Side-chain variants of a minibinder against a bacterial SCP2 domain-containing protein

Target sequence: MFDWNGVKTKANSDGEFGIHARMWDSTLRISIGDEKTRIDIEGGTIREIQDWYGGGPTDLAISASQQDWDELLRAVPKPFYQDLYPASIHHGFEITGDRDNYCAYYPAIRRLIEILREVRNAEV

Starting binder sequence: SGGLQREAEEILEEIRKRAKGKAKKIAEEAIEAIREAMKFFGKGVSEMDLLNILDWYARKIKGLKAPEILEYAERLLEVIRRMMEEAQ

Predicted complex (target, then binder):
Amino acid sequence: MFDWNGVKTKANSDGEFGIHARMWDSTLRISIGDEKTRIDIEGGTIREIQDWYGGGPTDLAISASQQDWDELLRAVPKPFYQDLYPASIHHGFEITGDRDNYCAYYPAIRRLIEILREVRNAEV
Amino acid sequence: SGGLQREAEEILEEIRKRAKGKAKKIAEEAIEAIREAMKFFGKGVSEMDLLNILDWYARKIKGLKAPEILEYAERLLEVIRRMMEEAQ
Repeated sequence: MFDWNGVKTKANSDGEFGIHARMWDSTLRISIGDEKTRIDIEGGTIREIQDWYGGGPTDLAISASQQDWDELLRAVPKPFYQDLYPASIHHGFEITGDRDNYCAYYPAIRRLIEILREVRNAEV
Repeated sequence: SGGLQREAEEILEEIRKRAKGKAKKIAEEAIEAIREAMKFFGKGVSEMDLLNILDWYARKIKGLKAPEILEYAERLLEVIRRMMEEAQ
């Protein structure tokens, strides 16, 4: 479903993501239903995005059903799906791993989610 | 605030009536989301959290930069700001 190459390209050229992620060295797992993706972030740059085959821990993980991701990534999602934090409180999004890392880099994570939404909803 | 909620609803309806072209679908969806969120006032959800949600959708409408609705989007944001002041 996701154009991960588009996400990598857009995030790595995005000023807002770059600023907020500039000190962020972390591994992030995105789980969309059964599909799991690992994103390697180093110094504000996504270095690699690849399938995650359960080969080891990641620093952070964001997990939800396909249905929850479909709604969060709509151009105009329903209430409480507009950002990851309310979706984790009111819907089926789970955020696990290093809590300090999540809190410290939430602005970068939020921008990454916005980029996912933009890529999902790309128009001419 | 009942008066501010009524003012917000009047502004939402003006946005709905005026939106056209590419902006119309997004504006209508955002208006629907704001109306849906407003149904949660008094139902165990933080009032400030709800107002932040309304603010998010109002900024989505303003971000369309559609001249026919821009003034109304700005007025909507001001009403939401005043609701936040009352909630604090």

The target was a bacterial SCP2 domain-containing protein, and the site centred on its loop from A75 to Q82. The 88-residue binder met this loop mainly through two helices. On helix 2, I26 and E29 lay against target V76; A33, E36 and A37 against target P79; and F40 against target F80, which binder loop residue V45 also reached. On helix 3, I53 contacted target F80 and Q82, and W56 target P77 and Q82. Binder Y57 rested on target V76, P77 and P79 and hydrogen-bonded to the target backbone at P77 and K78, as binder K60 did at A75.

All structures were computed, and every statement about binding is a prediction from a modelled interface, not a measurement. Mutations were made in the binder, each on the best design so far, termed the baseline.

(1) The mutation evaluated was A33→Q, and the result was a far tighter predicted binder than the start. Alanine had touched target P79, whereas the longer glutamine lay against target K78. Binder Y57 gained a hydrogen bond to target Q82 but stopped packing against target P77 and P79, and binder E36 eased away from P79. The benefit may have come from this wider rearrangement as well as from glutamine's reach. The variant became the baseline.

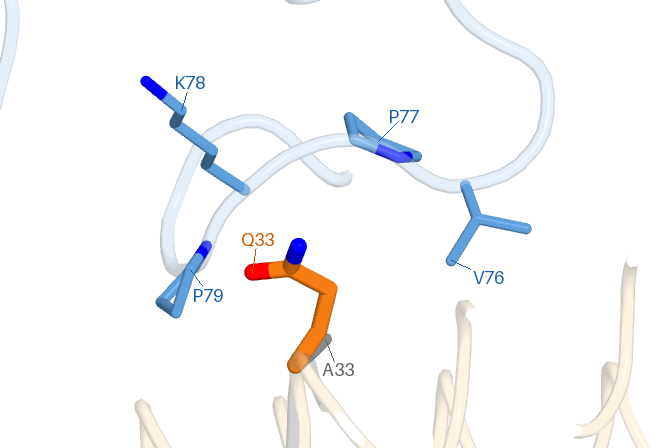
A33→Q is shown with the old side chain in gray, the new in orange, and target V76, P77, K78 and P79 in blue. Dashes in these pictures mark polar contacts in a single prediction; the discussion ignores those that don't recur across predictions.

(2) When L50→K/Y57→F was made, predicted recognition deteriorated sharply, and no reliable complex was obtained. Binder L50 had only grazed target F80, while Y57 had hydrogen-bonded to target P77, K78 and Q82. Losing the tyrosine hydroxyl was a plausible cause, but its effect could not be separated from that of the added charge.

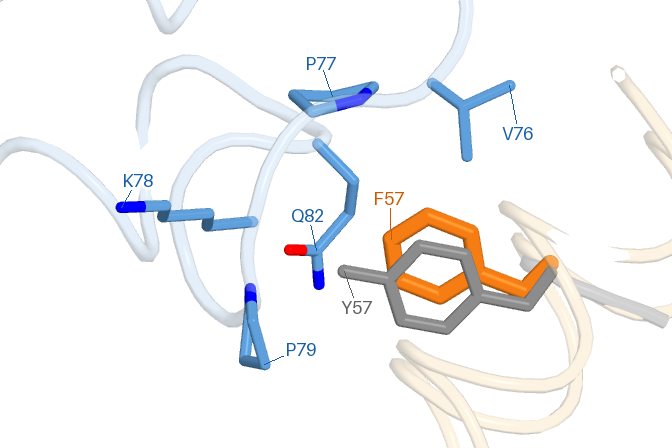
Y57→F is shown beside target V76, P77, K78, P79 and Q82.

(3) Bearing I53→Y, the binder was predicted to bind much less strongly. Isoleucine had fitted against target F80 and Q82, and the variant could not be placed with confidence. A large aromatic ring probably needed more room than this central position offered.

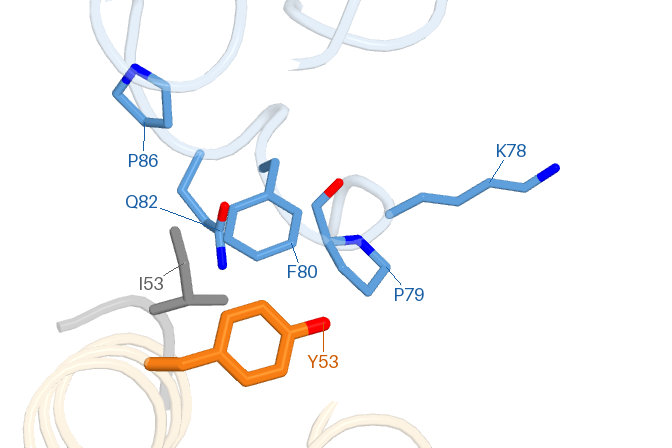
I53→Y is shown with target K78, P79, F80, Q82 and P86.

(4) This trial evaluated L50→I, which gave a far looser predicted binder than the baseline. Leucine, on helix 3, had made only glancing contact with target F80, yet its isomer left the binding mode uncertain. So marginal a contact did not explain the loss.

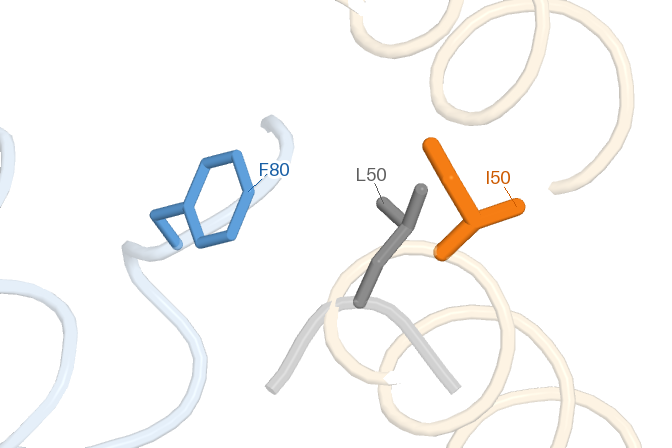
L50→I is overlaid on the baseline pose near target F80.

(5) With E29→F, modelled recognition worsened greatly. Glutamate had lain against target V76, and the variant found no dependable orientation. Although valine generally suits a nonpolar partner, the rigid ring may have been too bulky here.

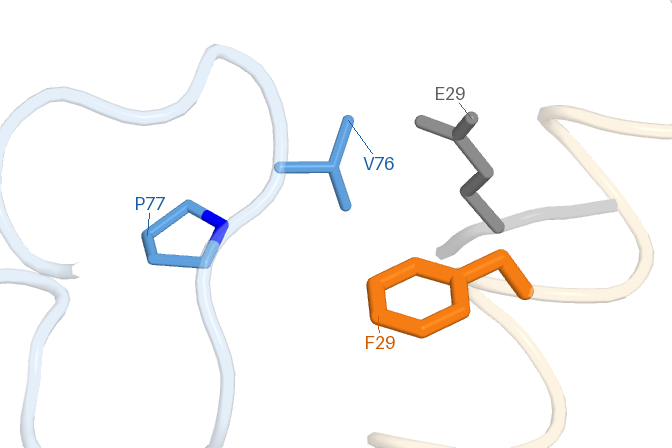
E29→F is shown next to target V76 and P77.

(6) Carrying E29→M/K60→L, the binder was expected to bind far more weakly. Methionine kept the contact with target V76, and binder E36 returned to target P79. Leucine also met V76, but gave up lysine's hydrogen bond to the backbone of target A75. The added packing apparently did not replace that bond, although neither mutation was tested alone.

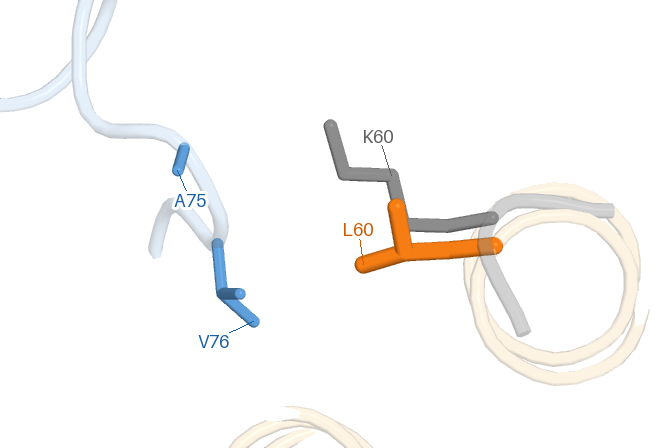
K60→L is shown with target A75 and V76.

(7) Under evaluation was W56→Y, and the resulting binder was computed to be much looser. Tryptophan had spanned target P77 and Q82; with tyrosine, no trustworthy pose emerged. Proline packs well against aromatic faces, and the smaller ring may have covered too little of the loop.

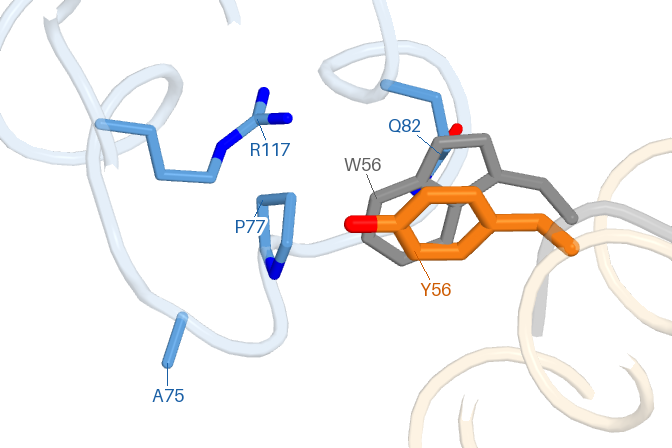
W56→Y is overlaid on the baseline pose with target A75, P77, Q82 and R117.

(8) Once A37→V was introduced, predicted recognition fell steeply. Valine still touched target P79, but binder V45 lost its contact with target F80. The extra methyl groups perhaps held the neighbouring surfaces apart.

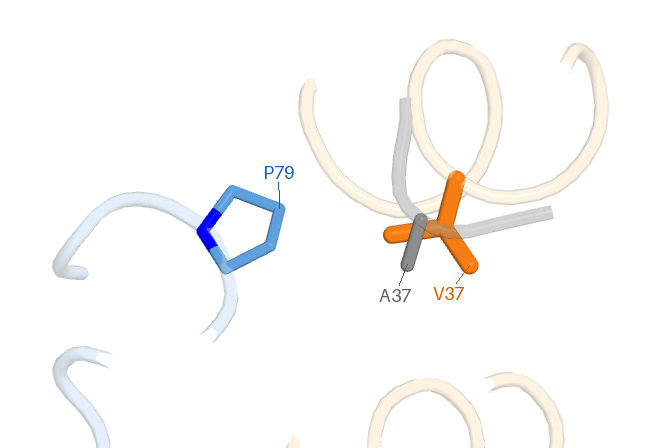
A37→V is shown beside target P79.

(9) Bearing M84→R, the binder had a much lower predicted affinity, and its placement became uncertain. This helix 4 methionine had no persistent target contact, so the interface offered no explanation, though the charge might have disturbed the binder's own packing.

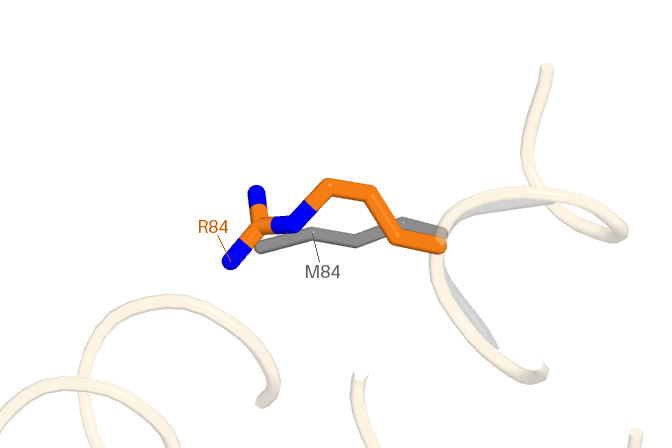
M84→R is overlaid on the baseline pose, with no target residue near enough to draw.

(10) The mutation tested was W56→S, which yielded a far looser modelled binder. Serine lost target P77 and merely brushed target Q82, while binder K60 gained contact with target V76. Together with the tyrosine variant, this suggested that the position needed the broad indole surface.

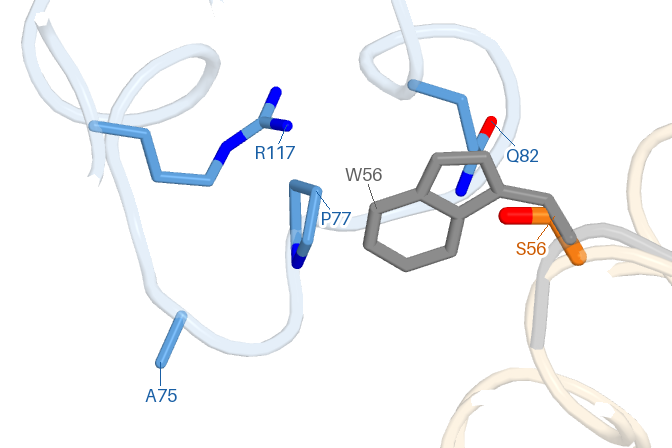
W56→S is shown with target A75, P77, Q82 and R117.

(11) When K22→Q was made, computed recognition deteriorated severely, leaving no well-defined complex. This binder loop lysine had formed no lasting contact with the target, and the contacts did not account for the result.

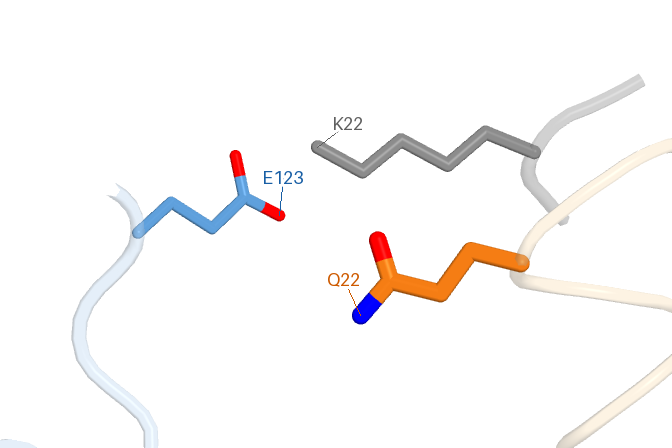
K22→Q is overlaid on the baseline pose near target E123.

(12) With F40→Y/D49→P, the binder was predicted to bind far less strongly. Tyrosine stayed against target F80. Aspartate, on helix 3, had skimmed target Y85, whereas proline met target F80, Y85, P86, I89 and H90. The pose shifted: binder M48 and N52 reached Y85, binder A37 moved from target P79 to F80, and binder I26 and Q33 released target V76 and K78, respectively. The new contacts seemingly came at the expense of the original grip on the loop.

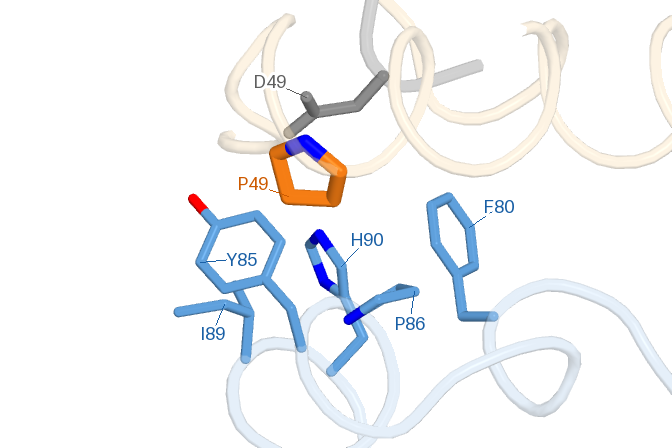
D49→P is shown among target F80, Y85, P86, I89 and H90.

(13) This trial examined Y57→T, and the product was a much looser predicted binder, with no reliable pose. Threonine retained a hydroxyl but was presumably too short to reproduce tyrosine's packing against target V76 or its bonds to target P77, K78 and Q82.

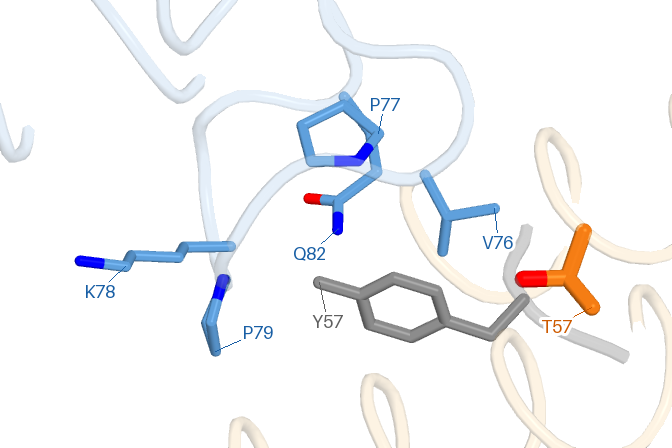
Y57→T is shown with target V76, P77, K78, P79 and Q82.

(14) After E36→L, modelled recognition declined greatly, and the binder could not be positioned with confidence. Glutamate had scarcely reached target P79, so the contacts left this loss unexplained.

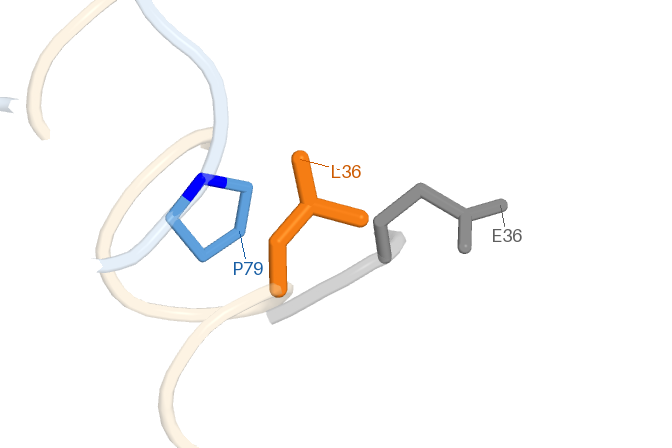
E36→L is shown near target P79.

(15) Bearing S46→P/I53→V, the binder was predicted to bind more strongly. In the binder loop, serine had lacked a stable target contact, whereas proline lightly touched target H90. Valine kept target F80 and Q82 and added P79. Binder D49 gained a hydrogen bond to H90, while binder Y57 lost its bond to Q82. A stiffer loop and a smaller central side chain may have allowed closer seating, but neither could be credited alone. Both were carried forward.

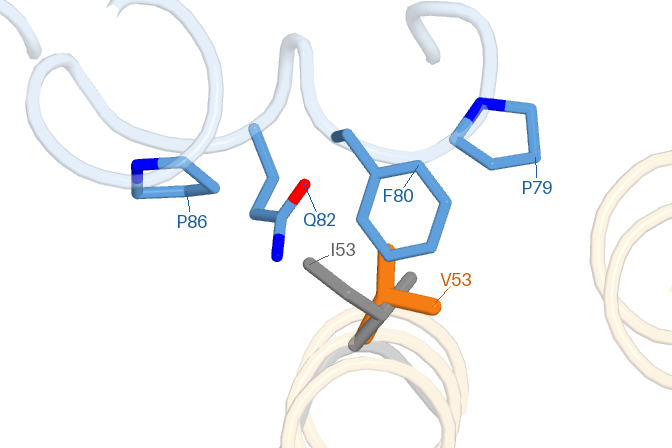
I53→V is shown with target P79, F80, Q82 and P86.

(16) The mutation evaluated was E29→A, and the binder was predicted to be about as tight as the baseline. Alanine still met target V76, suggesting that this contact required neither charge nor length. The baseline kept E29.

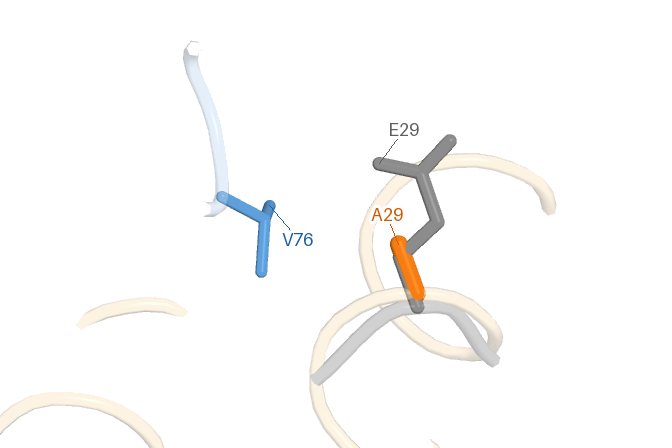
E29→A is shown beside target V76.

(17) When L50→I was made on the current baseline, predicted recognition improved. Leucine now lay against target F80; isoleucine touched it only lightly, while binder F40 regained the packing against F80 seen in the starting design. The contrast with trial 4 suggested that S46→P/I53→V had changed which shape fitted around this ring. The variant became the baseline.

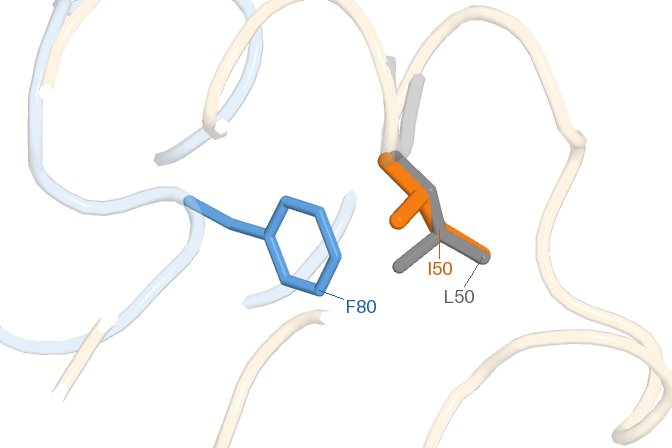
L50→I is shown next to target F80.

(18) Carrying V53→A/D55→Q, the binder bound with essentially unchanged predicted strength. Alanine retained target F80 but lost P79 and Q82, while binder E36 settled against P79, perhaps in compensation. Position 55, on helix 3, made no sustained target contact with either side chain. Neither mutation was kept.

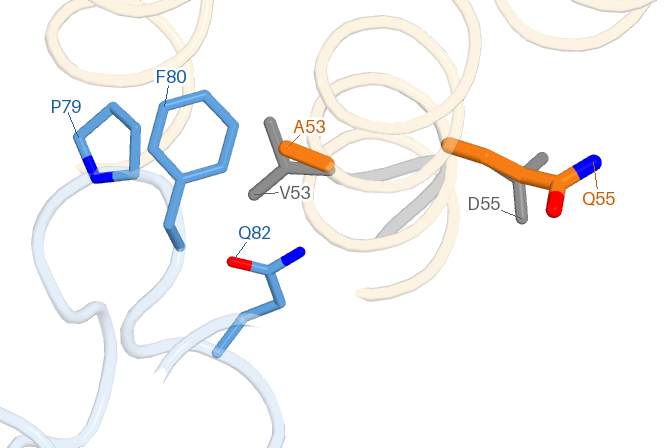
V53→A/D55→Q is shown with target P79, F80 and Q82.

(19) Under evaluation was K60→R, which gave a binder computed to be about as tight as the baseline. Arginine, another long, positively charged donor, preserved the hydrogen bond to the backbone of target A75. Lysine was retained.

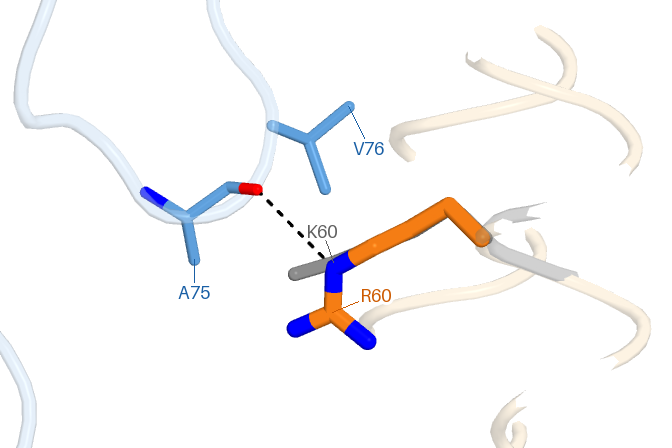
K60→R is shown beside target A75 and V76.

The best design overall carried A33→Q/S46→P/L50→I/I53→V. Its interface was modelled with confidence, and it was predicted to bind far better than the start.

Final binder sequence: SGGLQREAEEILEEIRKRAKGKAKKIAEEAIEQIREAMKFFGKGVPEMDILNVLDWYARKIKGLKAPEILEYAERLLEVIRRMMEEAQ

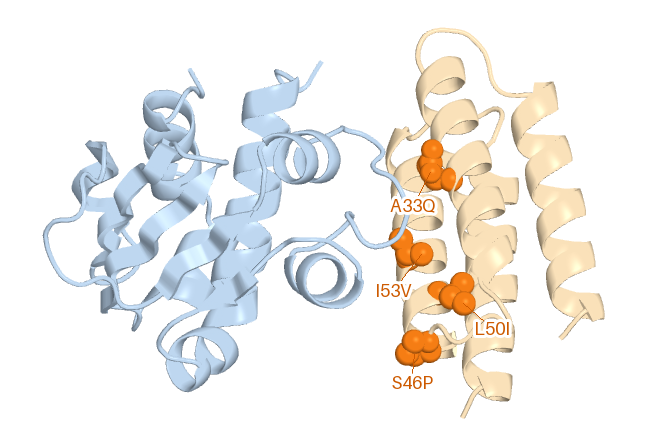
The whole final complex is shown with the target in pale blue, the binder in pale orange, and side chains that differ from the start as orange spheres.

Taken together, the predictions favored a binder whose helices 2 and 3 covered the target loop's nonpolar side chains while hydrogen-bonding to its backbone. The backbone bonds came from tyrosine at binder position 57 and lysine or arginine at 60. Tryptophan at 56 covered target P77 and Q82, glutamine at 33 reached target K78, and alanine at 37 sat against target P79. Target V76 was met by binder I26 and either glutamate or alanine at 29. Around target F80, the preferred binder combined F40 and V45 with a small aliphatic residue at 53 and proline at 46, while its D49 bonded to target H90; isoleucine at 50 helped only in that setting. The predictions disfavored aromatic bulk at 29 or 53, valine at 37, smaller replacements for W56 or Y57, and variants that traded the bond to target A75 or the hold on the loop for other packing. They also favored keeping binder K22, E36 and M84, despite their having little or no contact with the target.